Engineer: The target is acyl carrier protein from Nitrosomonas marina: MSANKVVKGILSEKLGVDRRSIRMESRIGDDLGADSLKYLEIIIALESGLDIRIEDADAEKVVTVRDLLDVVRNEVDLKRQAKAA

The starting antibody Fv, numbered sequentially along each chain, is: VH: QVQLVQSGAEVKKPGSSVKVSCKASGGSFSDLRIGWVRQAPGQGLEWVGSVNMEFGVPNYARKFQGRVTITADKSSNIAYMELTSLRFEDTAVYYCARQVRGFSLSDPSSRYIYMDVWGQGTTVTVSS VL: QSALTQPPSASGSPGQSVTISCTGTYNDGRKLDPVSWYQQHAGKVPKLMIFEDSKRPSGVPDRFSGSKSGNTASLTVSGLQAEDEADYYCSSRDGGPTTVVFGGGTKLTVL

Structure prediction before any mutation:
Amino acid sequence: MSANKVVKGILSEKLGVDRRSIRMESRIGDDLGADSLKYLEIIIALESGLDIRIEDADAEKVVTVRDLLDVVRNEVDLKRQAKAA
Amino acid sequence: QVQLVQSGAEVKKPGSSVKVSCKASGGSFSDLRIGWVRQAPGQGLEWVGSVNMEFGVPNYARKFQGRVTITADKSSNIAYMELTSLRFEDTAVYYCARQVRGFSLSDPSSRYIYMDVWGQGTTVTVSS
Amino acid sequence: QSALTQPPSASGSPGQSVTISCTGTYNDGRKLDPVSWYQQHAGKVPKLMIFEDSKRPSGVPDRFSGSKSGNTASLTVSGLQAEDEADYYCSSRDGGPTTVVFGGGTKLTVL
Repeated sequence: MSANKVVKGILSEKLGVDRRSIRMESRIGDDLGADSLKYLEIIIALESGLDIRIEDADAEKVVTVRDLLDVVRNEVDLKRQAKAA
Repeated sequence: QVQLVQSGAEVKKPGSSVKVSCKASGGSFSDLRIGWVRQAPGQGLEWVGSVNMEFGVPNYARKFQGRVTITADKSSNIAYMELTSLRFEDTAVYYCARQVRGFSLSDPSSRYIYMDVWGQGTTVTVSS
Repeated sequence: QSALTQPPSASGSPGQSVTISCTGTYNDGRKLDPVSWYQQHAGKVPKLMIFEDSKRPSGVPDRFSGSKSGNTASLTVSGLQAEDEADYYCSSRDGGPTTVVFGGGTKLTVL
């Protein structure tokens, strides 16, 4: 399952929004309604779902769905590189 | 209330493979991760690996990397653990368990995992 | 790889208190993540007794308590009873976001 589908699926489930309405430019707080606790729950769900680590400093810079997806893709890629080594 | 029910006992020869199933029922399965833990006779608990039931993403203990494959069938809510190239020392009871994860509100960088619901165990005997 | 070290055995008389330790050994400066404790009677499945260092699931008696100081977690069983005779395992997250490790186990004998 692609990182895009995972991120949108978790956002839809945790925030109660229609997956089809989630756009890359959607702001996770302002447009999708995540408060800071809910956002942290999303981060933890992503870490558990994808077996990745998302550092607090990286999570704090995320504003849009595109930002979140970029962080997630980077961590998935790093995990693949570590396994290949 | 989540319940985990495992497949029955297996007797296998050295060099063969075994596939144990774990069916989850009776609860919400969003963000469910099933872990696998084994226990050889008279020995302690040993974590084998885990899988996220929704996304099928596994993680394996280093000791088992290359010999274990852990998968999920989302449509049936069944996780599988397959162990190949069986040896006598693989004789054990194999448990599945729900891995619960979270973080401390006072220190969110403090992430945790524990196992609150356990399957009944599956005895795998490797014998010539 | 890191290890969780437990004493192989512990004992106490009925009514007394026994403390079982669980020490994380890390050569990379990592801190011991929140610990969980499991009780296992002979021939039975493990049962969660303590999670997040000190929390008890519903149905676990309050004579079971947990704490953590530095990289050592402790399970204390007070008011020891015959049915407390079992193996006890600590567990923690180790190395990765979904990676788990168990201690070697402690056999608790009630004298």

Analyst: Nothing here is measured in a lab: every structure is predicted, and every effect is judged from the modelled interface.

Engineer: What does heavy-chain I113V do?

Analyst: It is expected to hurt badly. I113 lies in CDR-H3 without lasting target contact, and the variant has no reliable docked position. The lost methyl group may support the loop, but the contacts offer no explanation.

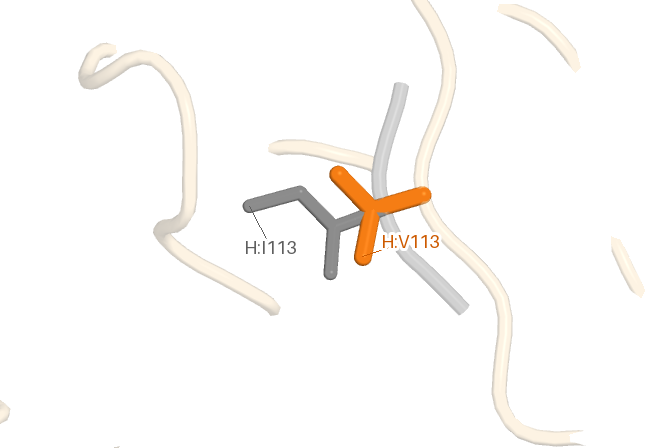
Heavy-chain I113V, with the old side chain gray and the new one orange; target residues, blue in these close-ups, are too distant to appear. These views use one predicted model apiece and draw its polar contacts as dashes; the text goes by what most predictions agree on, which may be fewer bonds.

Engineer: What about heavy-chain E54Y with light-chain T98F?

Analyst: Predicted affinity falls sharply, and the binding mode becomes uncertain. In the baseline, E54 of CDR-H2 sits near the like-charged target E13, while T98 of CDR-L3 touches target S48 and D51 and hydrogen bonds to D51. Phenylalanine cannot make that bond, which may outweigh any relief of repulsion, though either mutation could be responsible.

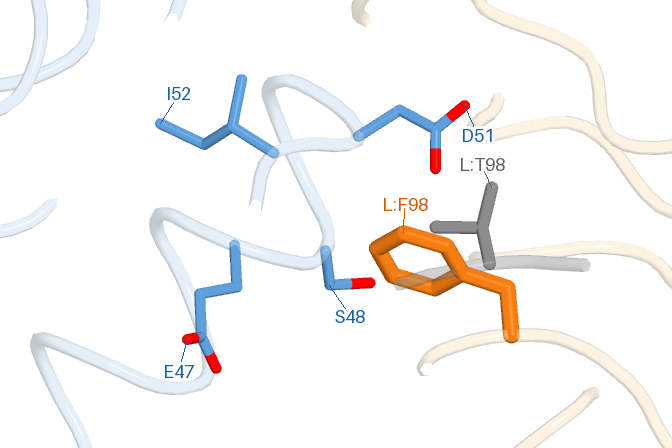
Light-chain T98F beside target E47, S48, D51 and I52.

Engineer: And light-chain V100L?

Analyst: It comes out behind in the prediction, with no dependable placement on the target. This CDR-L3 valine makes no regular target contact, so any cost of the longer leucine is presumably indirect.

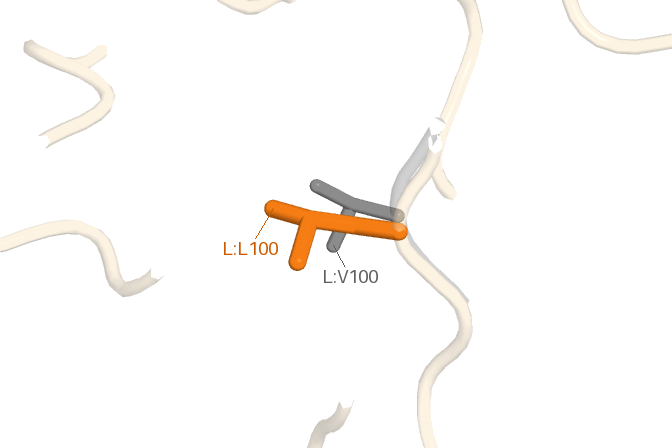
Light-chain V100L, with no target residue close enough to draw.

Engineer: How does light-chain D33N fare?

Analyst: The modelled interface improves, and this becomes the baseline. Neither residue holds a contact with the target from this CDR-L1 position. Removing a negative charge might suit an acidic target or settle the loop, but no direct interaction accounts for the gain.

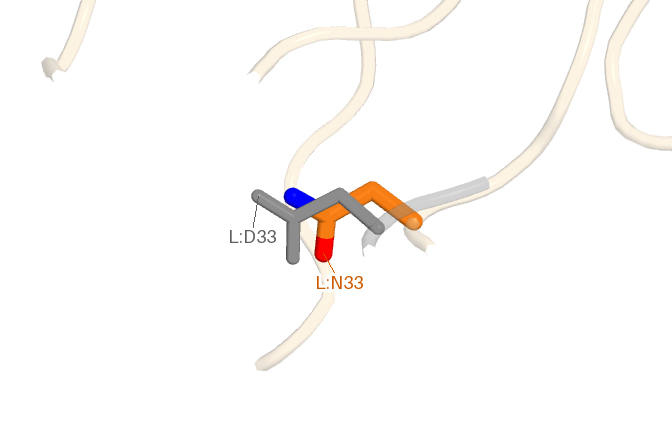
Light-chain D33N, with no target residue in range.

Engineer: What happens with heavy-chain R101K and F103W together?

Analyst: They are predicted to weaken binding greatly. In the baseline's CDR-H3, R101 rests against target I44, A45 and S48, near the positive K14, and F103 covers target L37, L40, E41 and I44. The variant finds no convincing pose. Lysine keeps the charge and tryptophan may crowd that largely hydrophobic patch, but their effects cannot be separated.

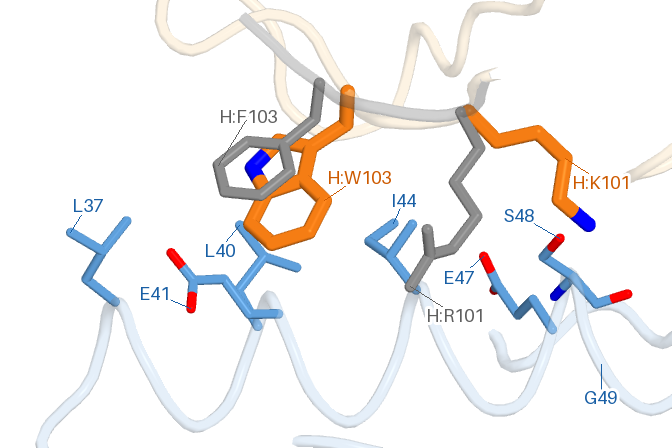
Heavy-chain R101K and F103W overlaid on the baseline pose, near target L37, L40, E41, I44, E47, S48 and G49.

Engineer: What does heavy-chain I113V do now that light-chain D33N is present?

Analyst: It is again expected to hurt, though less severely. Neither isoleucine nor valine engages the target consistently. Two losses on different backgrounds suggest that isoleucine helps shape CDR-H3.

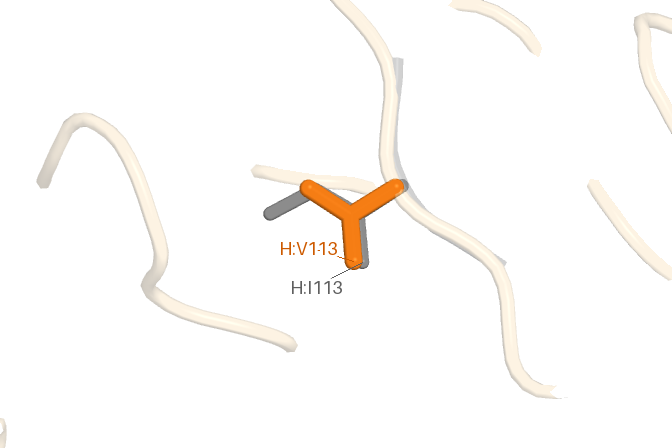
Heavy-chain I113V, with no target residue near enough to show.

Engineer: And heavy-chain F103V by itself?

Analyst: Predicted affinity falls. Valine still touches target L40 and I44 but loses L37 and E41. A short, branched side chain probably covers too little of this helical surface.

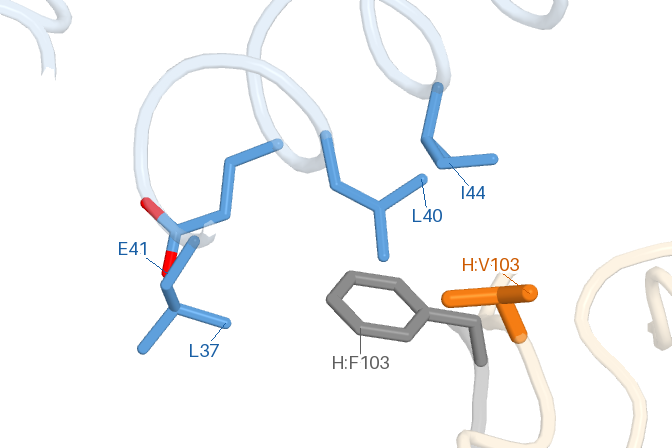
Heavy-chain F103V with target L37, L40, E41 and I44.

Engineer: How about heavy-chain D31G plus F55V?

Analyst: The modelled interface deteriorates severely, leaving no trustworthy pose. In this baseline, D31 of CDR-H1 forms a salt bridge with target K14, and F55 of CDR-H2 lies against target M1, V6, I10 and G49. Glycine removes the charge and valine shrinks the hydrophobic surface, so either or both could matter.

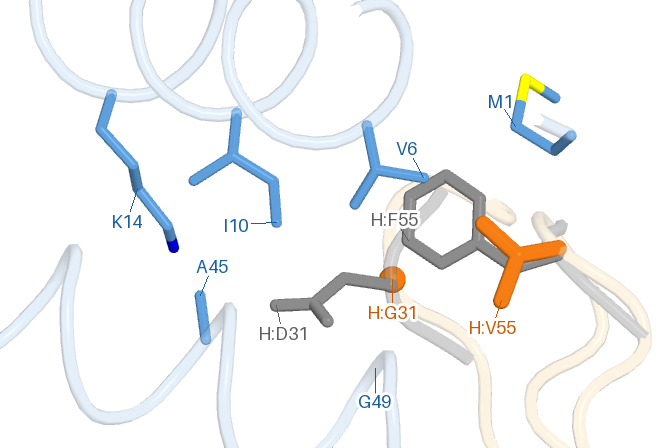
Heavy-chain D31G and F55V overlaid on the baseline pose, with target M1, V6, I10, K14, A45 and G49.

Engineer: What about heavy-chain L32F with M115I?

Analyst: The pair comes out ahead in the prediction, and both join the baseline. Position 32 in CDR-H1 and position 115 in CDR-H3 lack steady target contacts before and after. Better packing within the antibody is plausible, but neither mutation can be credited alone.

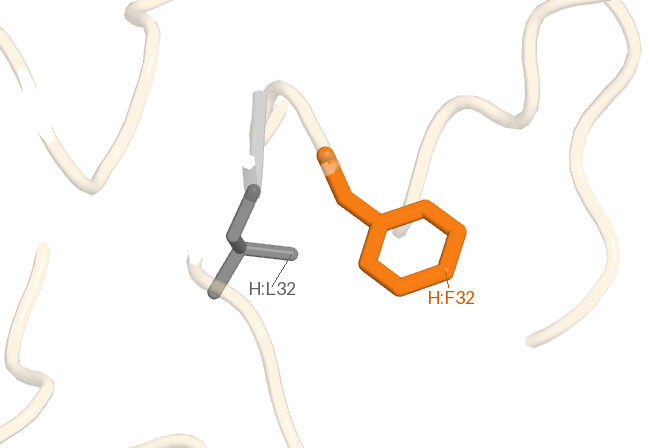
Heavy-chain L32F, with no target residue within drawing distance.

Engineer: What does heavy-chain R101F do?

Analyst: It is predicted to strengthen binding, so it is carried forward. Arginine touches target I44, A45 and S48 but holds a positive charge near target K14. Phenylalanine keeps only the S48 contact, and the hydrogen bond from heavy-chain S30 to target E13 also disappears. Relief of charge repulsion seems to be worth more than the lost contacts.

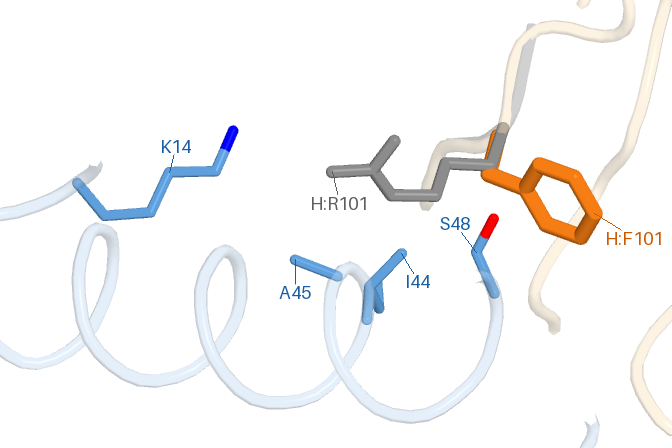
Heavy-chain R101F among target K14, I44, A45 and S48.

Engineer: Next, heavy-chain S109V with light-chain T98H?

Analyst: This variant falls far behind in the prediction. Position 109 in CDR-H3 keeps its backbone hydrogen bond to target R53. Histidine keeps a hydrogen bond to target D51 and adds bonds to the backbone of target E47 and S48, but loses threonine's backbone bond to D51.

Elsewhere, heavy-chain F101 gains target I44 and E47, while heavy-chain R111 loses its bond to the target I54 backbone and light-chain P97 leaves target D51. The larger histidine may disturb the fit along this target loop, although valine could share the blame.

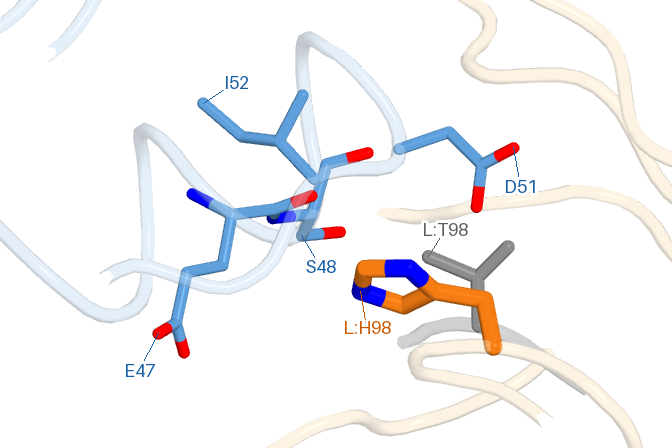
Light-chain T98H beside target E47, S48, D51 and I52.

Engineer: And heavy-chain N52R with light-chain R93E?

Analyst: Together they are expected to hurt. Arginine at 52 in CDR-H2 keeps the contact with target G49 and adds a hydrogen bond to the target A45 backbone. Glutamate at 93 in CDR-L3 removes a positive charge near target R53 but forms no lasting salt bridge. Both changes look reasonable, yet heavy-chain R111 again loses its bond to target I54, which may explain the decline.

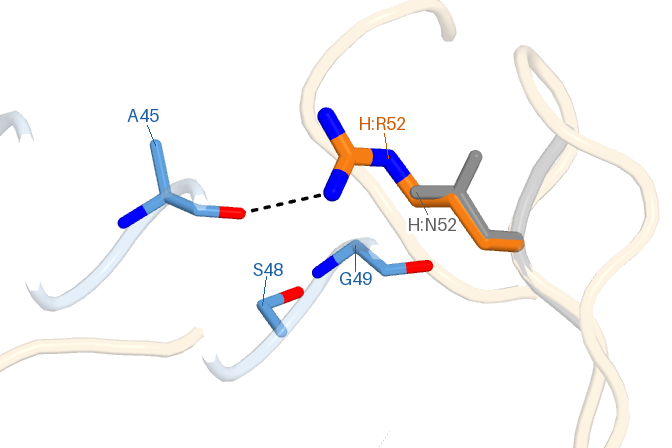
Heavy-chain N52R near target A45, S48 and G49.

Engineer: What happens with heavy-chain F103L?

Analyst: Predicted affinity is essentially unchanged, and the baseline keeps phenylalanine. Leucine retains target I44 but gives up L37 and L40, and heavy-chain P108 also loses L40. Meanwhile, heavy-chain F101 picks up target I44 and E47, perhaps compensating. That neighbor is arginine in the F103V variant, so leucine and valine are not directly comparable.

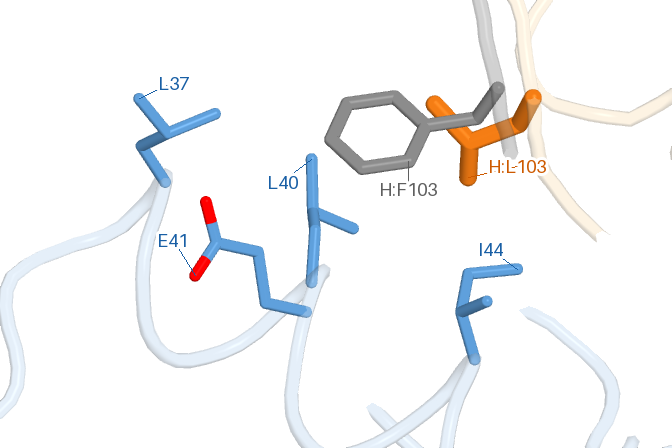
Heavy-chain F103L with target L37, L40, E41 and I44.

Engineer: How does heavy-chain R111D fare?

Analyst: It is predicted to weaken binding drastically, with no credible docking. This CDR-H3 arginine forms salt bridges with target E47 and D56, hydrogen bonds to the target I54 backbone, and lies against target I44 and R53, despite sharing R53's charge. Aspartate would put a short, negative side chain by two acidic residues, probably turning attraction into repulsion.

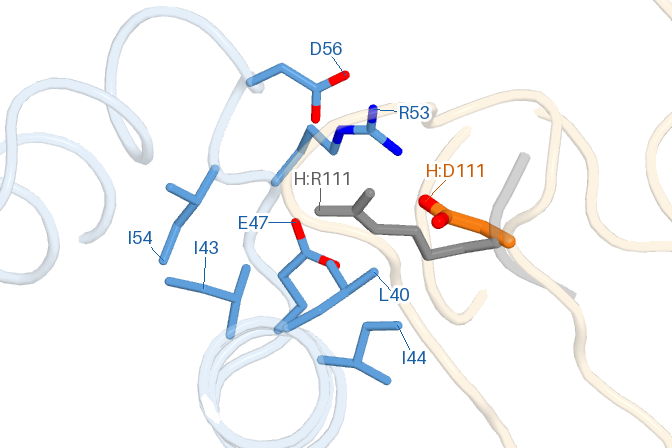
Heavy-chain R111D overlaid on the baseline pose, with target L40, I43, I44, E47, R53, I54 and D56.

Engineer: What about heavy-chain R33K with L105S?

Analyst: The modelled interface deteriorates markedly. Lysine in CDR-H1 preserves arginine's hydrogen bond to the target S48 backbone. Serine in CDR-H3 loses only leucine's glancing contact with target L37, and heavy-chain F101 gains target I44. These small shifts do not explain so large a drop, nor show which mutation causes it.

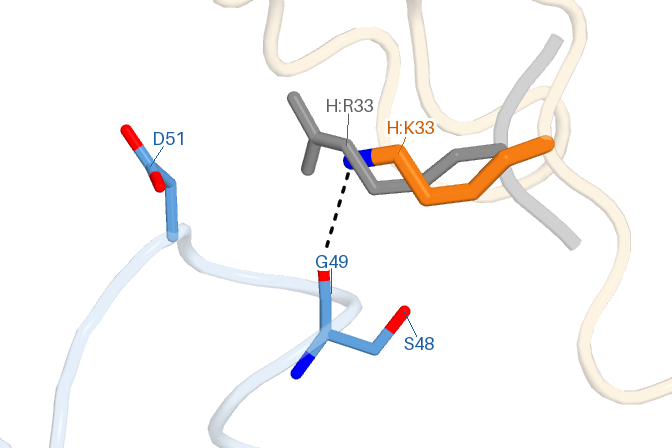
Heavy-chain R33K near target S48, G49 and D51.

Engineer: And heavy-chain R111Q?

Analyst: Predicted affinity drops steeply. Glutamine still touches target I44 and hydrogen bonds to target E47, but both salt bridges and the I54 bond are gone. Heavy-chain S109 also loses its backbone bond to target R53. With neutral and negative replacements both faring poorly, the site appears to need arginine's charge and reach.

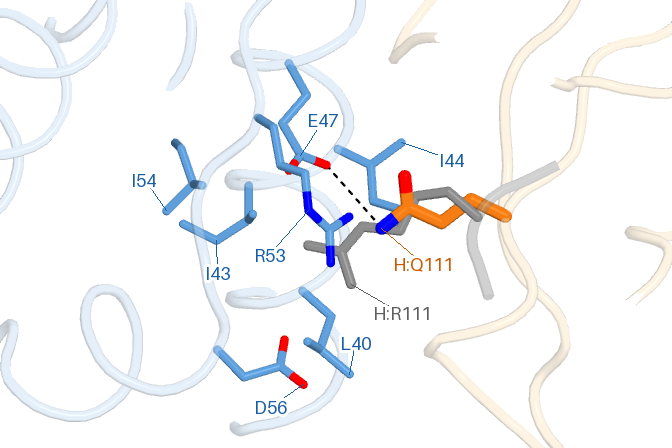
Heavy-chain R111Q among target L40, I43, I44, E47, R53, I54 and D56.

Engineer: What does heavy-chain D31N do?

Analyst: It comes out about level in the prediction and is not kept. In the current baseline, D31 sits near the negative target E13 and no longer pairs with target K14. Asparagine replaces that repulsion with a hydrogen bond to E13, but the tidier chemistry brings no clear gain.

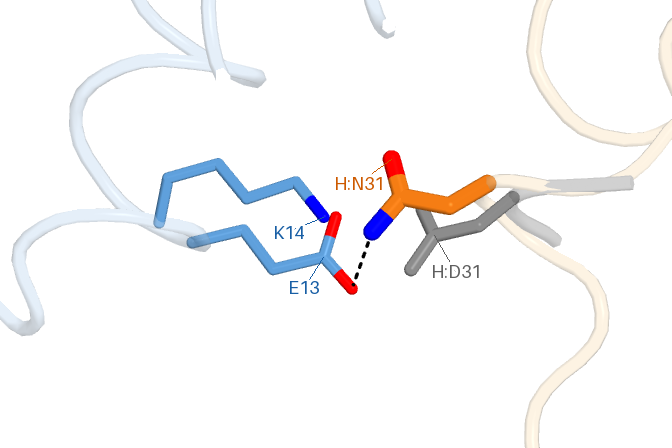
Heavy-chain D31N beside target E13 and K14.

Engineer: Which design is best overall?

Analyst: The one carrying light-chain D33N and heavy-chain L32F, M115I and R101F. It comes out far ahead of the start in the prediction, with a confidently modelled interface.

Its sequence is: VH: QVQLVQSGAEVKKPGSSVKVSCKASGGSFSDFRIGWVRQAPGQGLEWVGSVNMEFGVPNYARKFQGRVTITADKSSNIAYMELTSLRFEDTAVYYCARQVFGFSLSDPSSRYIYIDVWGQGTTVTVSS VL: QSALTQPPSASGSPGQSVTISCTGTYNDGRKLNPVSWYQQHAGKVPKLMIFEDSKRPSGVPDRFSGSKSGNTASLTVSGLQAEDEADYYCSSRDGGPTTVVFGGGTKLTVL

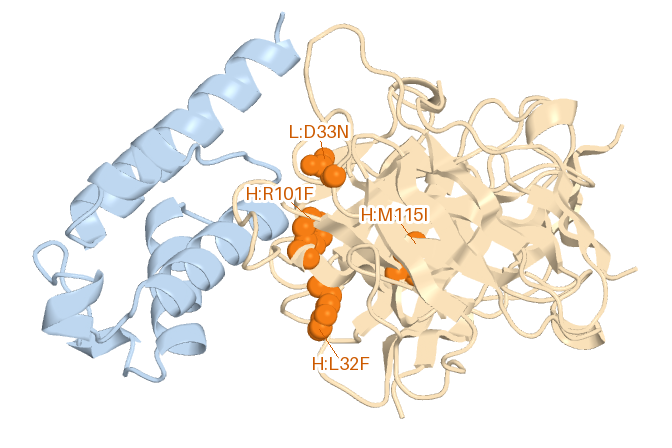
The whole final complex, with the target pale blue, the binder pale orange and side chains that differ from the start as orange spheres.

Engineer: What does this target want from a binder?

Analyst: The predictions most clearly favor arginine at heavy-chain 111, reaching target E47, D56 and the I54 backbone. They favor a sizable hydrophobic residue at heavy-chain 103, phenylalanine or leucine, over the patch around target I44, and phenylalanine over arginine at heavy-chain 101, where positive charge sits near target K14.

The best model also places heavy-chain F55 on target M1, V6, I10 and G49, heavy-chain R33 at the target S48 backbone, and light-chain P97 and T98 along the target loop around D51. A hydrophobic ring at 55, arginine at 33 and a small polar residue at 98 seem worth keeping, though those positions change only in paired mutations.

The predictions argue against removing the positive charge at heavy-chain 111, valine at heavy-chain 103 or 113, leucine at light-chain 100 and, less certainly, bulky rings at light-chain 98. Extra hydrogen bonds alone do not ensure a better modelled interface, and positions without target contact deserve attention, since three of the four retained mutations lie there.